The target is a TonB C-terminal domain-containing protein from Gammaproteobacteria.

Target sequence: MDNYLSRLHRHLSEHFKYPRRAKRRNIEGTPVVEFELDRNGKLISSNLSGSSDERLLDEAALAFIKESEPMPPVPDSMKGDRFSYTIPIRYELK

Starting binder sequence: MKFSDLSEDEQVEYFFMAAAYYDEDAGKSPAVRERYESYSPRQKEYLEVAYRFFKENFPDFFF

Predicted complex (target, then binder):
């Protein structure tokens, strides 16, 4: 499947990093970030919409979204000027 | 109805929202639950379609 979902997911996966301090301490959690993009993939806004109860992970999740900017440009097939997403960011050790 | 029947923007929105809402930890978030409650019955149906697709692809679709 080669669509915006797959391009956005691949982009985020390429930027994703487990914070070294959290990994060393075996800290896991799934913060939730809400963010909004313009058509060029520029981040209009972002906020922590769900805390993992782990400050290290919450802060890392927000930084991850900001550092992933610019996101892939939104294709013409998707109408509108603002695109809002709520995503979980799973920090899980194997 | 299948996930592929959704438009591209619906696929992105509902895939990630389903990943959040149906997650045992993330789904407890008041903001996630509030967003769910703001959905129309039709949107909730789309979310369930996206959840079935997510289950099929998880964990290959996590970060």
């Amino acid at each position: 499947m080669d669509n915006y979902l797959s391009r956005l997911h691949r982009h985020l996966s390429e930027h994703f990093k487990y914070p070294r301090r959290a990994k060393r301490r075996n800290i896991e959690g799934t913060p939730v970030v809400e963010f909004e993009l313009d058509r060029n993939g520029k981040l209009i806004s972002s906020n922590l919409s769900g805390s993992s109860d782990e400050r290290l992970l919450d802060e890392a999740a927000l930084a991850f979204i900001k550092e992933s900017e610019p996101m892939p440009p939104v294709p013409d097939s998707m109408k509108g000027d603002r695109f809002s997403y709520t995503i979980p960011i799973r920090y899980e050790l194997k | 109805m299948k996930f592929s029947d959704l438009s591209e923007d619906e696929q992105v929105e509902y895939f990630f929202m389903a990943a959040a809402y149906y997650d045992e930890d993330a789904g407890k978030s008041p903001a996630v639950r509030e967003r769910y409650e703001s959905y129309s019955p039709r949107q909730k149906e789309y979310l369930e379609v996206a959840y079935r697709f997510f289950k099929e692809n998880f964990p290959d679709f996590f970060f």

However plausible they seem, all structures and binding effects described here are computed, not measured.

## Design 1

The starting binder, serving as the first template, receives D9Y, A26S, F62E and F63M. Its Asp9 and Ala26 touch target Met78 and Thr30, respectively. Phe62 grazes target His9, and Phe63 lies against target His9, Leu12, Ser13, Phe16 and Ile87. Predicted affinity is essentially unchanged, and the template stays. Met63 keeps much of the same patch, suggesting that another hydrophobic side chain can serve there.

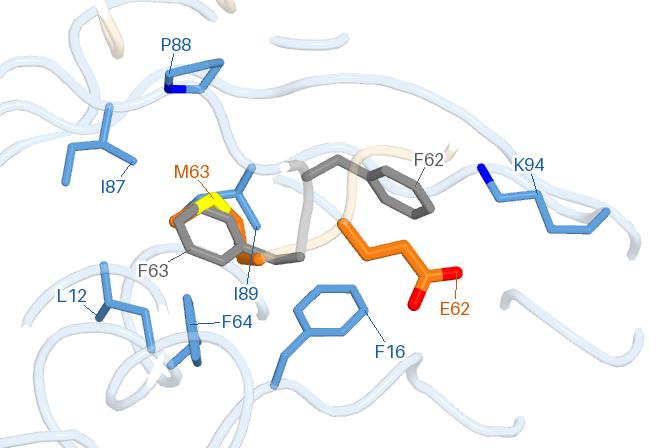
F63M and F62E near target Leu12, Phe16 and Ile87, with old side chains gray, new ones orange and target residues blue. Throughout, dashed lines are the polar contacts of just the one model drawn; only those that persist from model to model count as bonds in the text.

## Design 2

F58P and F61Y alter the binder's C-terminal loop, where Phe58 brushes target Arg90 and Phe61 meets target His9 through packing and a backbone hydrogen bond. The modelled interface improves, and this design becomes the template. Neither new residue makes much contact, but binder Pro59 now rests on target His9. The benefit may come from reshaping the loop.

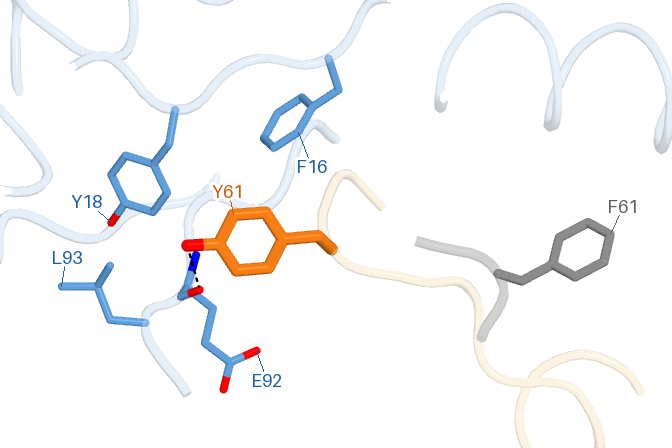
F61Y near target Phe16 and Tyr18, with the old binder superimposed on the new pose.

## Design 3

R35K changes an arginine that pairs with target Glu34 and hydrogen-bonds to Thr86, while F62Y changes a ring contacting target His9 and Arg90. Predicted binding stays about level, so neither is kept. Lys35 preserves the salt bridge and Tyr62 lies against target Arg90, consistent with conservative exchanges.

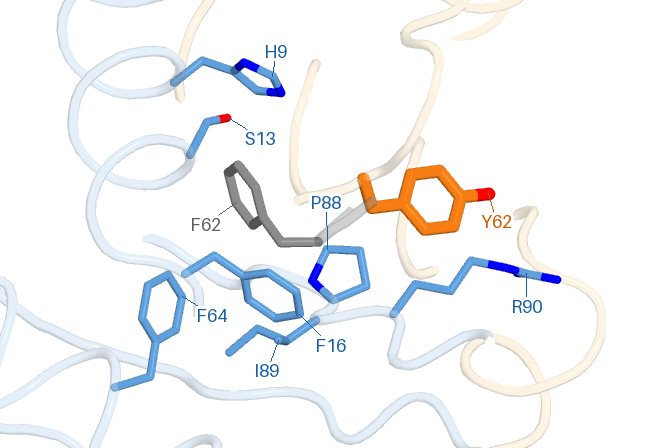
F62Y near target His9 and Arg90.

## Design 4

F15R and F16I replace two rings in helix 1 that cover target Leu5, the second also reaching Leu8 and Ile87. Predicted affinity falls sharply, and no reliable binding pose emerges. Exchanging the rings for a charge and a smaller side chain probably leaves this hydrophobic surface poorly covered.

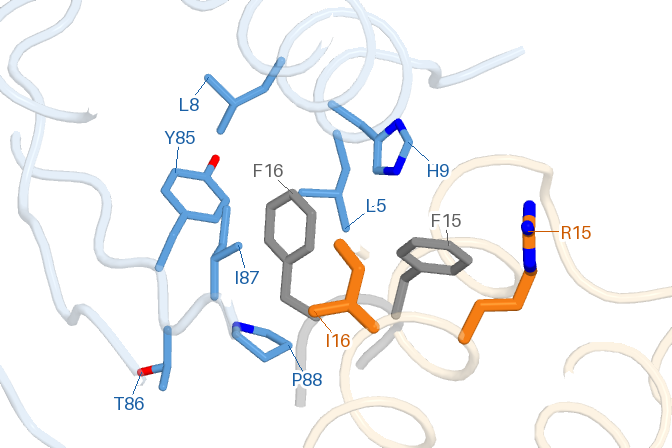
F15R and F16I near target Leu5, Leu8 and Ile87.

## Design 5

R35K and F62Y return alongside D9Q and D25Q. Binder Asp9 touches target Met78, whereas Asp25 has no lasting partner. This design is predicted to bind more tightly, and all four edits enter the template. Gln9 extends to target Phe83 and Gln25 hydrogen-bonds to the target Thr30 backbone, although Lys35 lacks the salt bridge. Since R35K and F62Y made little difference by themselves, one or both glutamines likely contribute.

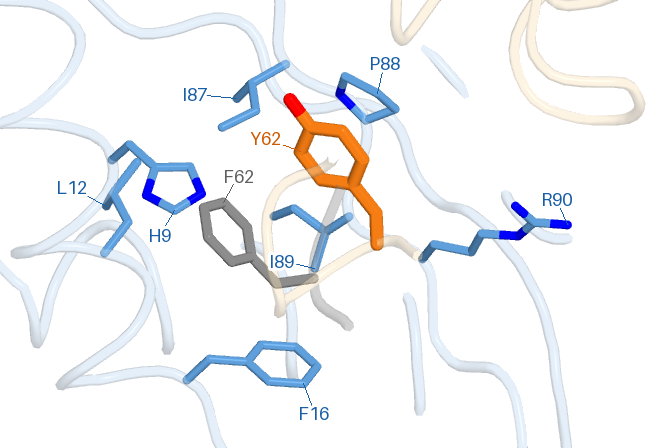
F62Y near target Pro88 and Arg90.

## Design 6

E8R is paired with A31Y. Binder Glu8 fits against target Asn3 and Met78 and hydrogen-bonds to Ser77 and the Tyr4 backbone. Ala31, in helix 2, touches target Ser49. The modelled interface deteriorates severely, leaving the binder's placement uncertain. Arginine cannot accept hydrogen bonds as glutamate does, and tyrosine may be too bulky.

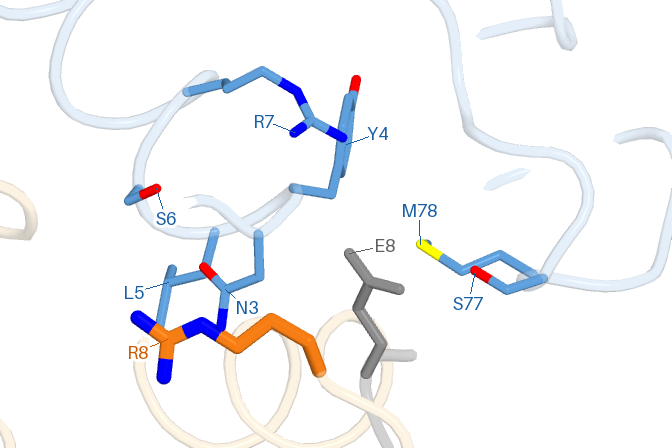
E8R near target Asn3, Tyr4 and Ser77, overlaid on the template's pose.

## Design 7

Y21L and Y46L replace tyrosines in binder helices 1 and 3 that make no persistent contact with the target. Predicted affinity rises, and both edits are carried forward. The leucines also stay off the interface, but binder Asp23 and Ala26 gain contacts with target Thr30, as does Gln25 with target Ser52. Altered packing within the binder may position this loop better.

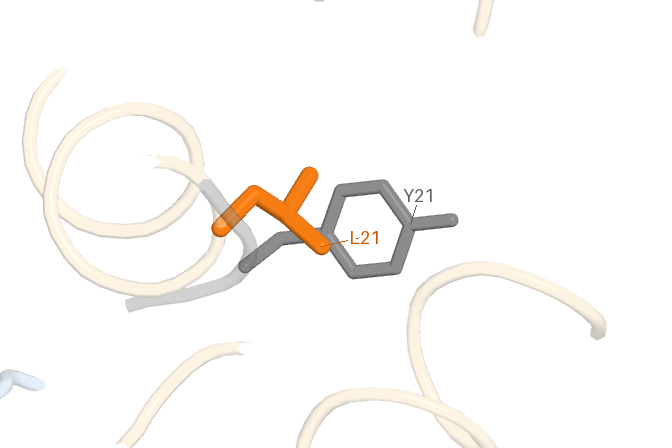
Y21L, with no target residue near enough to draw.

## Design 8

Q43E changes a helix 3 residue with no regular target partner, and P59D a loop residue now only skimming target His9. The pair is predicted to improve binding and joins the template. Asp59 lightly touches target Arg90, and binder Phe63 gains packing against target His9 and Ile87. A better-seated tail, perhaps aided by charge attraction, could be responsible.

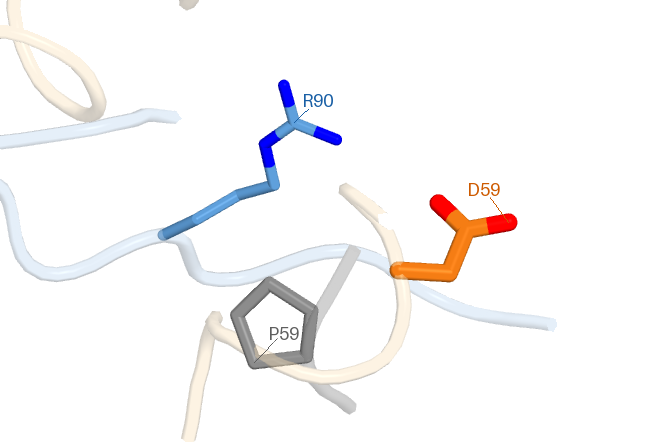
P59D near target Arg90, with the old binder superimposed on the new pose.

## Design 9

E8R again replaces the glutamate bonded to target Tyr4 and Ser77, this time with F15I at a ring touching target Leu5. The design is predicted to bind far more weakly and has no dependable pose. Sharing E8R with design 6 casts suspicion on that edit, though it is never tested alone.

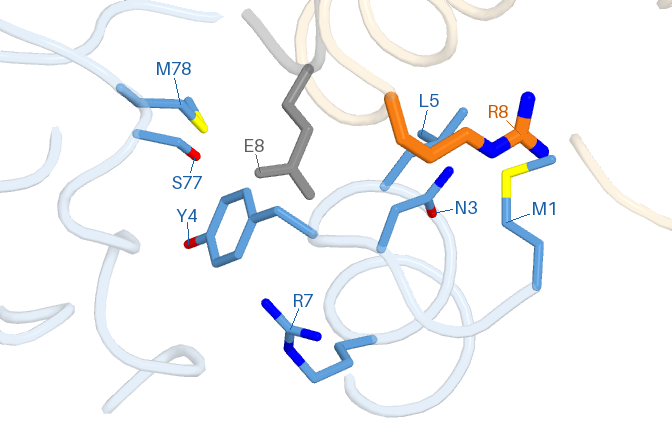
E8R near target Tyr4, Ser77 and Met78, overlaid on the template's pose.

## Design 10

F15Y adds a hydroxyl to the ring on target Leu5. D23N neutralizes a loop residue that hydrogen-bonds to target Thr30 and forms a salt bridge with Arg90. Predicted affinity falls steeply. The target Leu5 and Thr30 contacts of these positions survive, but the salt bridge disappears, as does binder Tyr62's hydrogen bond to target Arg90. The lost charge is a likely cause, although the hydroxyl may contribute.

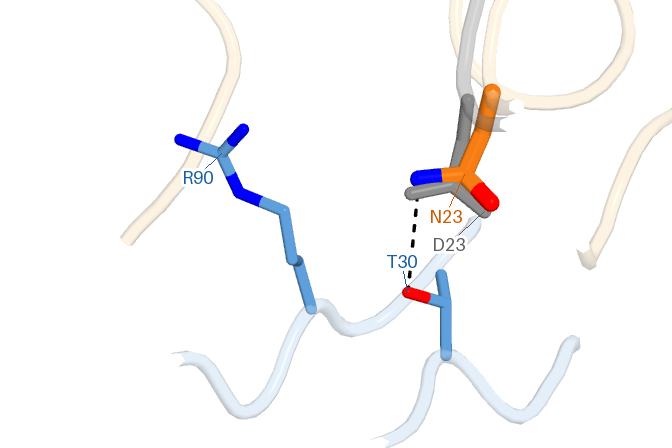
D23N near target Thr30 and Arg90.

## Design 11

The edits are M17Y, A20E, A31N and F63D. Binder Met17 grazes target Thr86, the alanines touch target Pro88 and Ser49, and Phe63 fills the patch around target Leu12 and Phe64. Together they are predicted to impair binding greatly. The first three positions gain contacts, including a salt bridge from Glu20 to target Arg90, but Asp63 leaves the patch. Losing that hydrophobic anchor probably outweighs the additions.

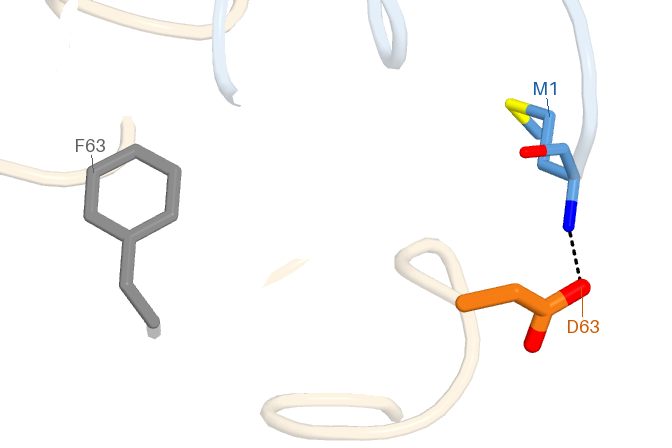
F63D with target Met1, the old binder superimposed on the new pose.

## Design 12

V32P alters a helix 2 valine facing the target's own Val32, and Y61I a residue whose backbone bonds to target His9. The modelled interface deteriorates markedly. Ile61 keeps that bond, but Pro32 shifts to target Thr86, and binder Asp23 loses target Thr30. Proline may distort the helix and the preceding loop.

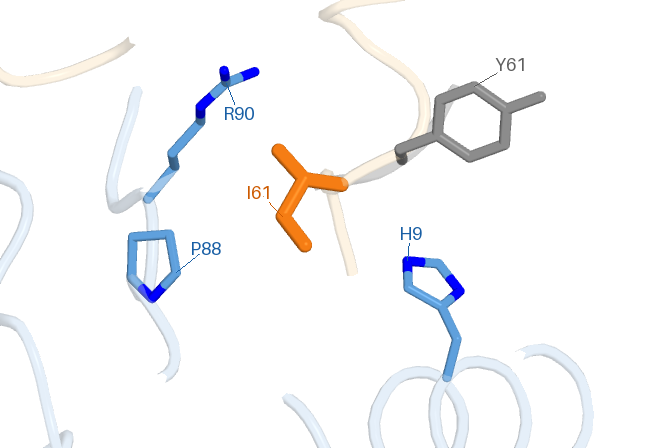
Y61I near target His9, Pro88 and Arg90.

## Design 13

K35Q replaces a lysine hydrogen-bonded to target Thr86, while V49I enlarges a helix 3 residue outside the interface. Predicted affinity falls by a wide margin. Gln35 retains the bond, yet binder Asp23 and Gln25 lose their hydrogen bonds to the target. The local contacts do not explain why.

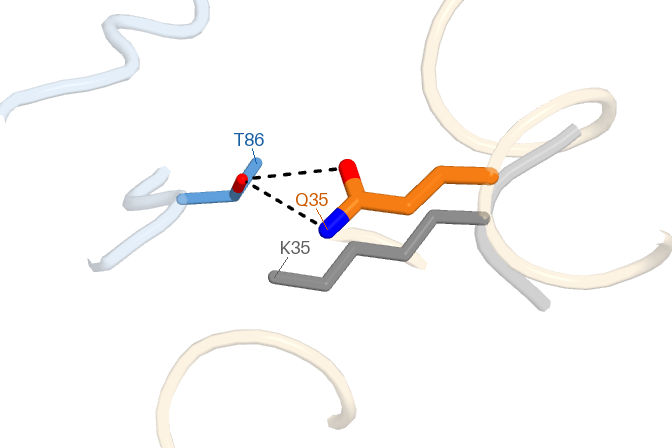
K35Q near target Thr86.

## Design 14

Y22W and V32W put tryptophans where the binder brushes target Arg90 and meets target Val32, respectively. This design is predicted to bind much more weakly. Trp22 remains peripheral and Trp32 holds no stable contact, suggesting that it is too large for the valine's place.

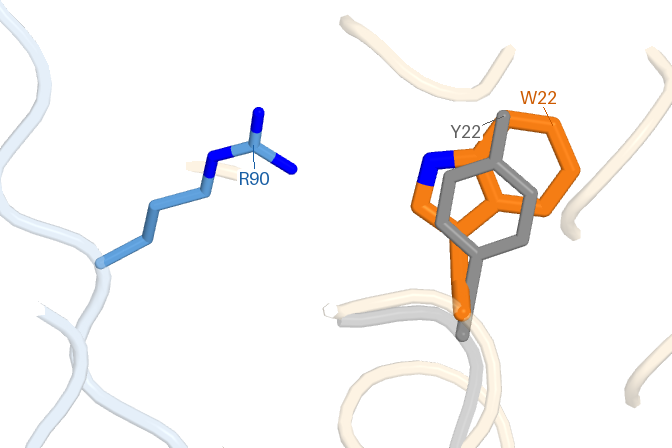
Y22W near target Arg90.

## Design 15

F16Y and A20K change helix 1, where the binder's ring contacts target Leu5, Leu8 and Ile87 and its alanine touches target Pro88. The edits are predicted to impair binding severely, and the pose becomes unreliable. A buried hydroxyl or a long, charged side chain could each disrupt this nonpolar packing.

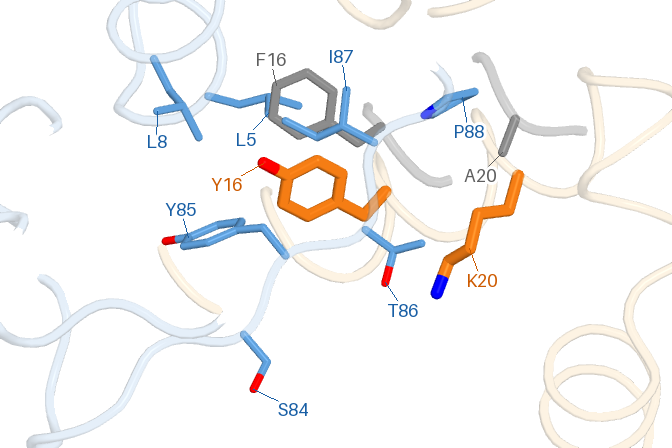
F16Y and A20K near target Leu5, Leu8, Ile87 and Pro88.

## Design 16

F16S removes the same ring, and A31T enlarges the alanine beside target Ser49. The modelled interface deteriorates greatly, with no trustworthy pose to inspect. Serine is probably too small and polar to cover the target leucines, and threonine may add crowding.

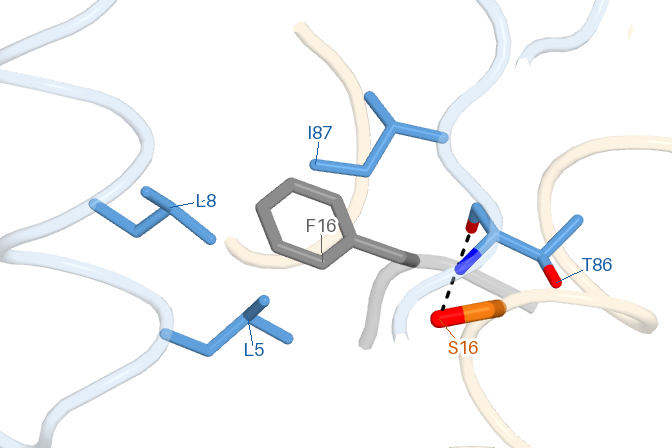
F16S near target Leu5, Leu8 and Ile87.

## Design 17

F16L and F63R replace the binder's rings at target Leu8 and Leu12, respectively, both of which also touch target Ile87. Predicted affinity falls drastically, and the binder cannot be placed with confidence. Leucine offers less surface and arginine brings charge to a largely nonpolar patch, so both sites may suffer.

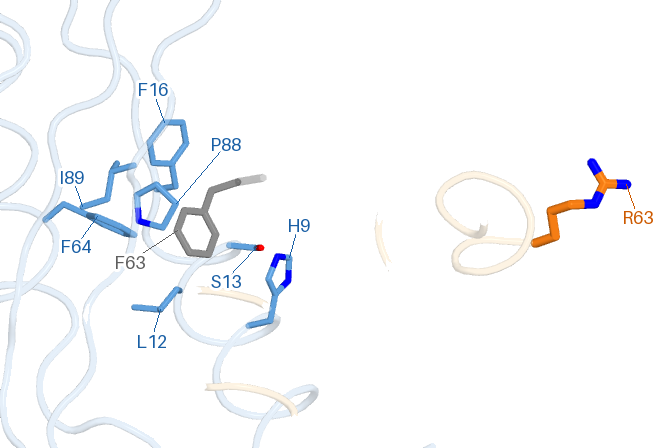
F63R near target Leu12, Phe16 and Phe64, overlaid on the template's pose.

## What the predictions favor

Design 8 is the best overall and is predicted to bind far more tightly than the starting binder, with a confidently modelled interface. It carries D9Q, Y21L, D25Q, R35K, Q43E, Y46L, F58P, P59D, F61Y and F62Y.

Final binder sequence: MKFSDLSEQEQVEYFFMAAALYDEQAGKSPAVREKYESYSPREKELLEVAYRFFKENPDDYYF

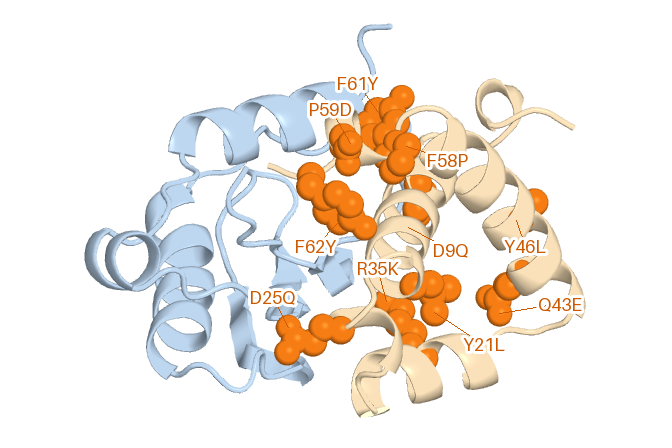
The final complex, with the target pale blue, the binder pale orange and side chains that differ from the start as orange spheres.

Because edits always come in groups, preferences at single positions are inferences. The predictions favor a nonpolar face on helix 1, with binder Val12, Phe15 and Phe16 around target Leu5, and small Ala19 and Ala20 against target Pro88. Binder position 63 suits a hydrophobic anchor, phenylalanine or possibly methionine, while positions 31 and 32 suit compact residues such as alanine and valine.

Around this core, the favored polar residues are binder Glu8 for target Tyr4 and Ser77, binder Asp23 for target Thr30 and Arg90, and binder Gln25 for the target backbone at Thr30 and Ser52. Predicted gains come from edits at the rim or outside the interface that leave these anchors intact. The changes to avoid are charged, more polar or smaller replacements for the binder's anchoring rings, loss of negative charge at positions 8 and 23, and proline or bulky side chains where helix 2 meets the target.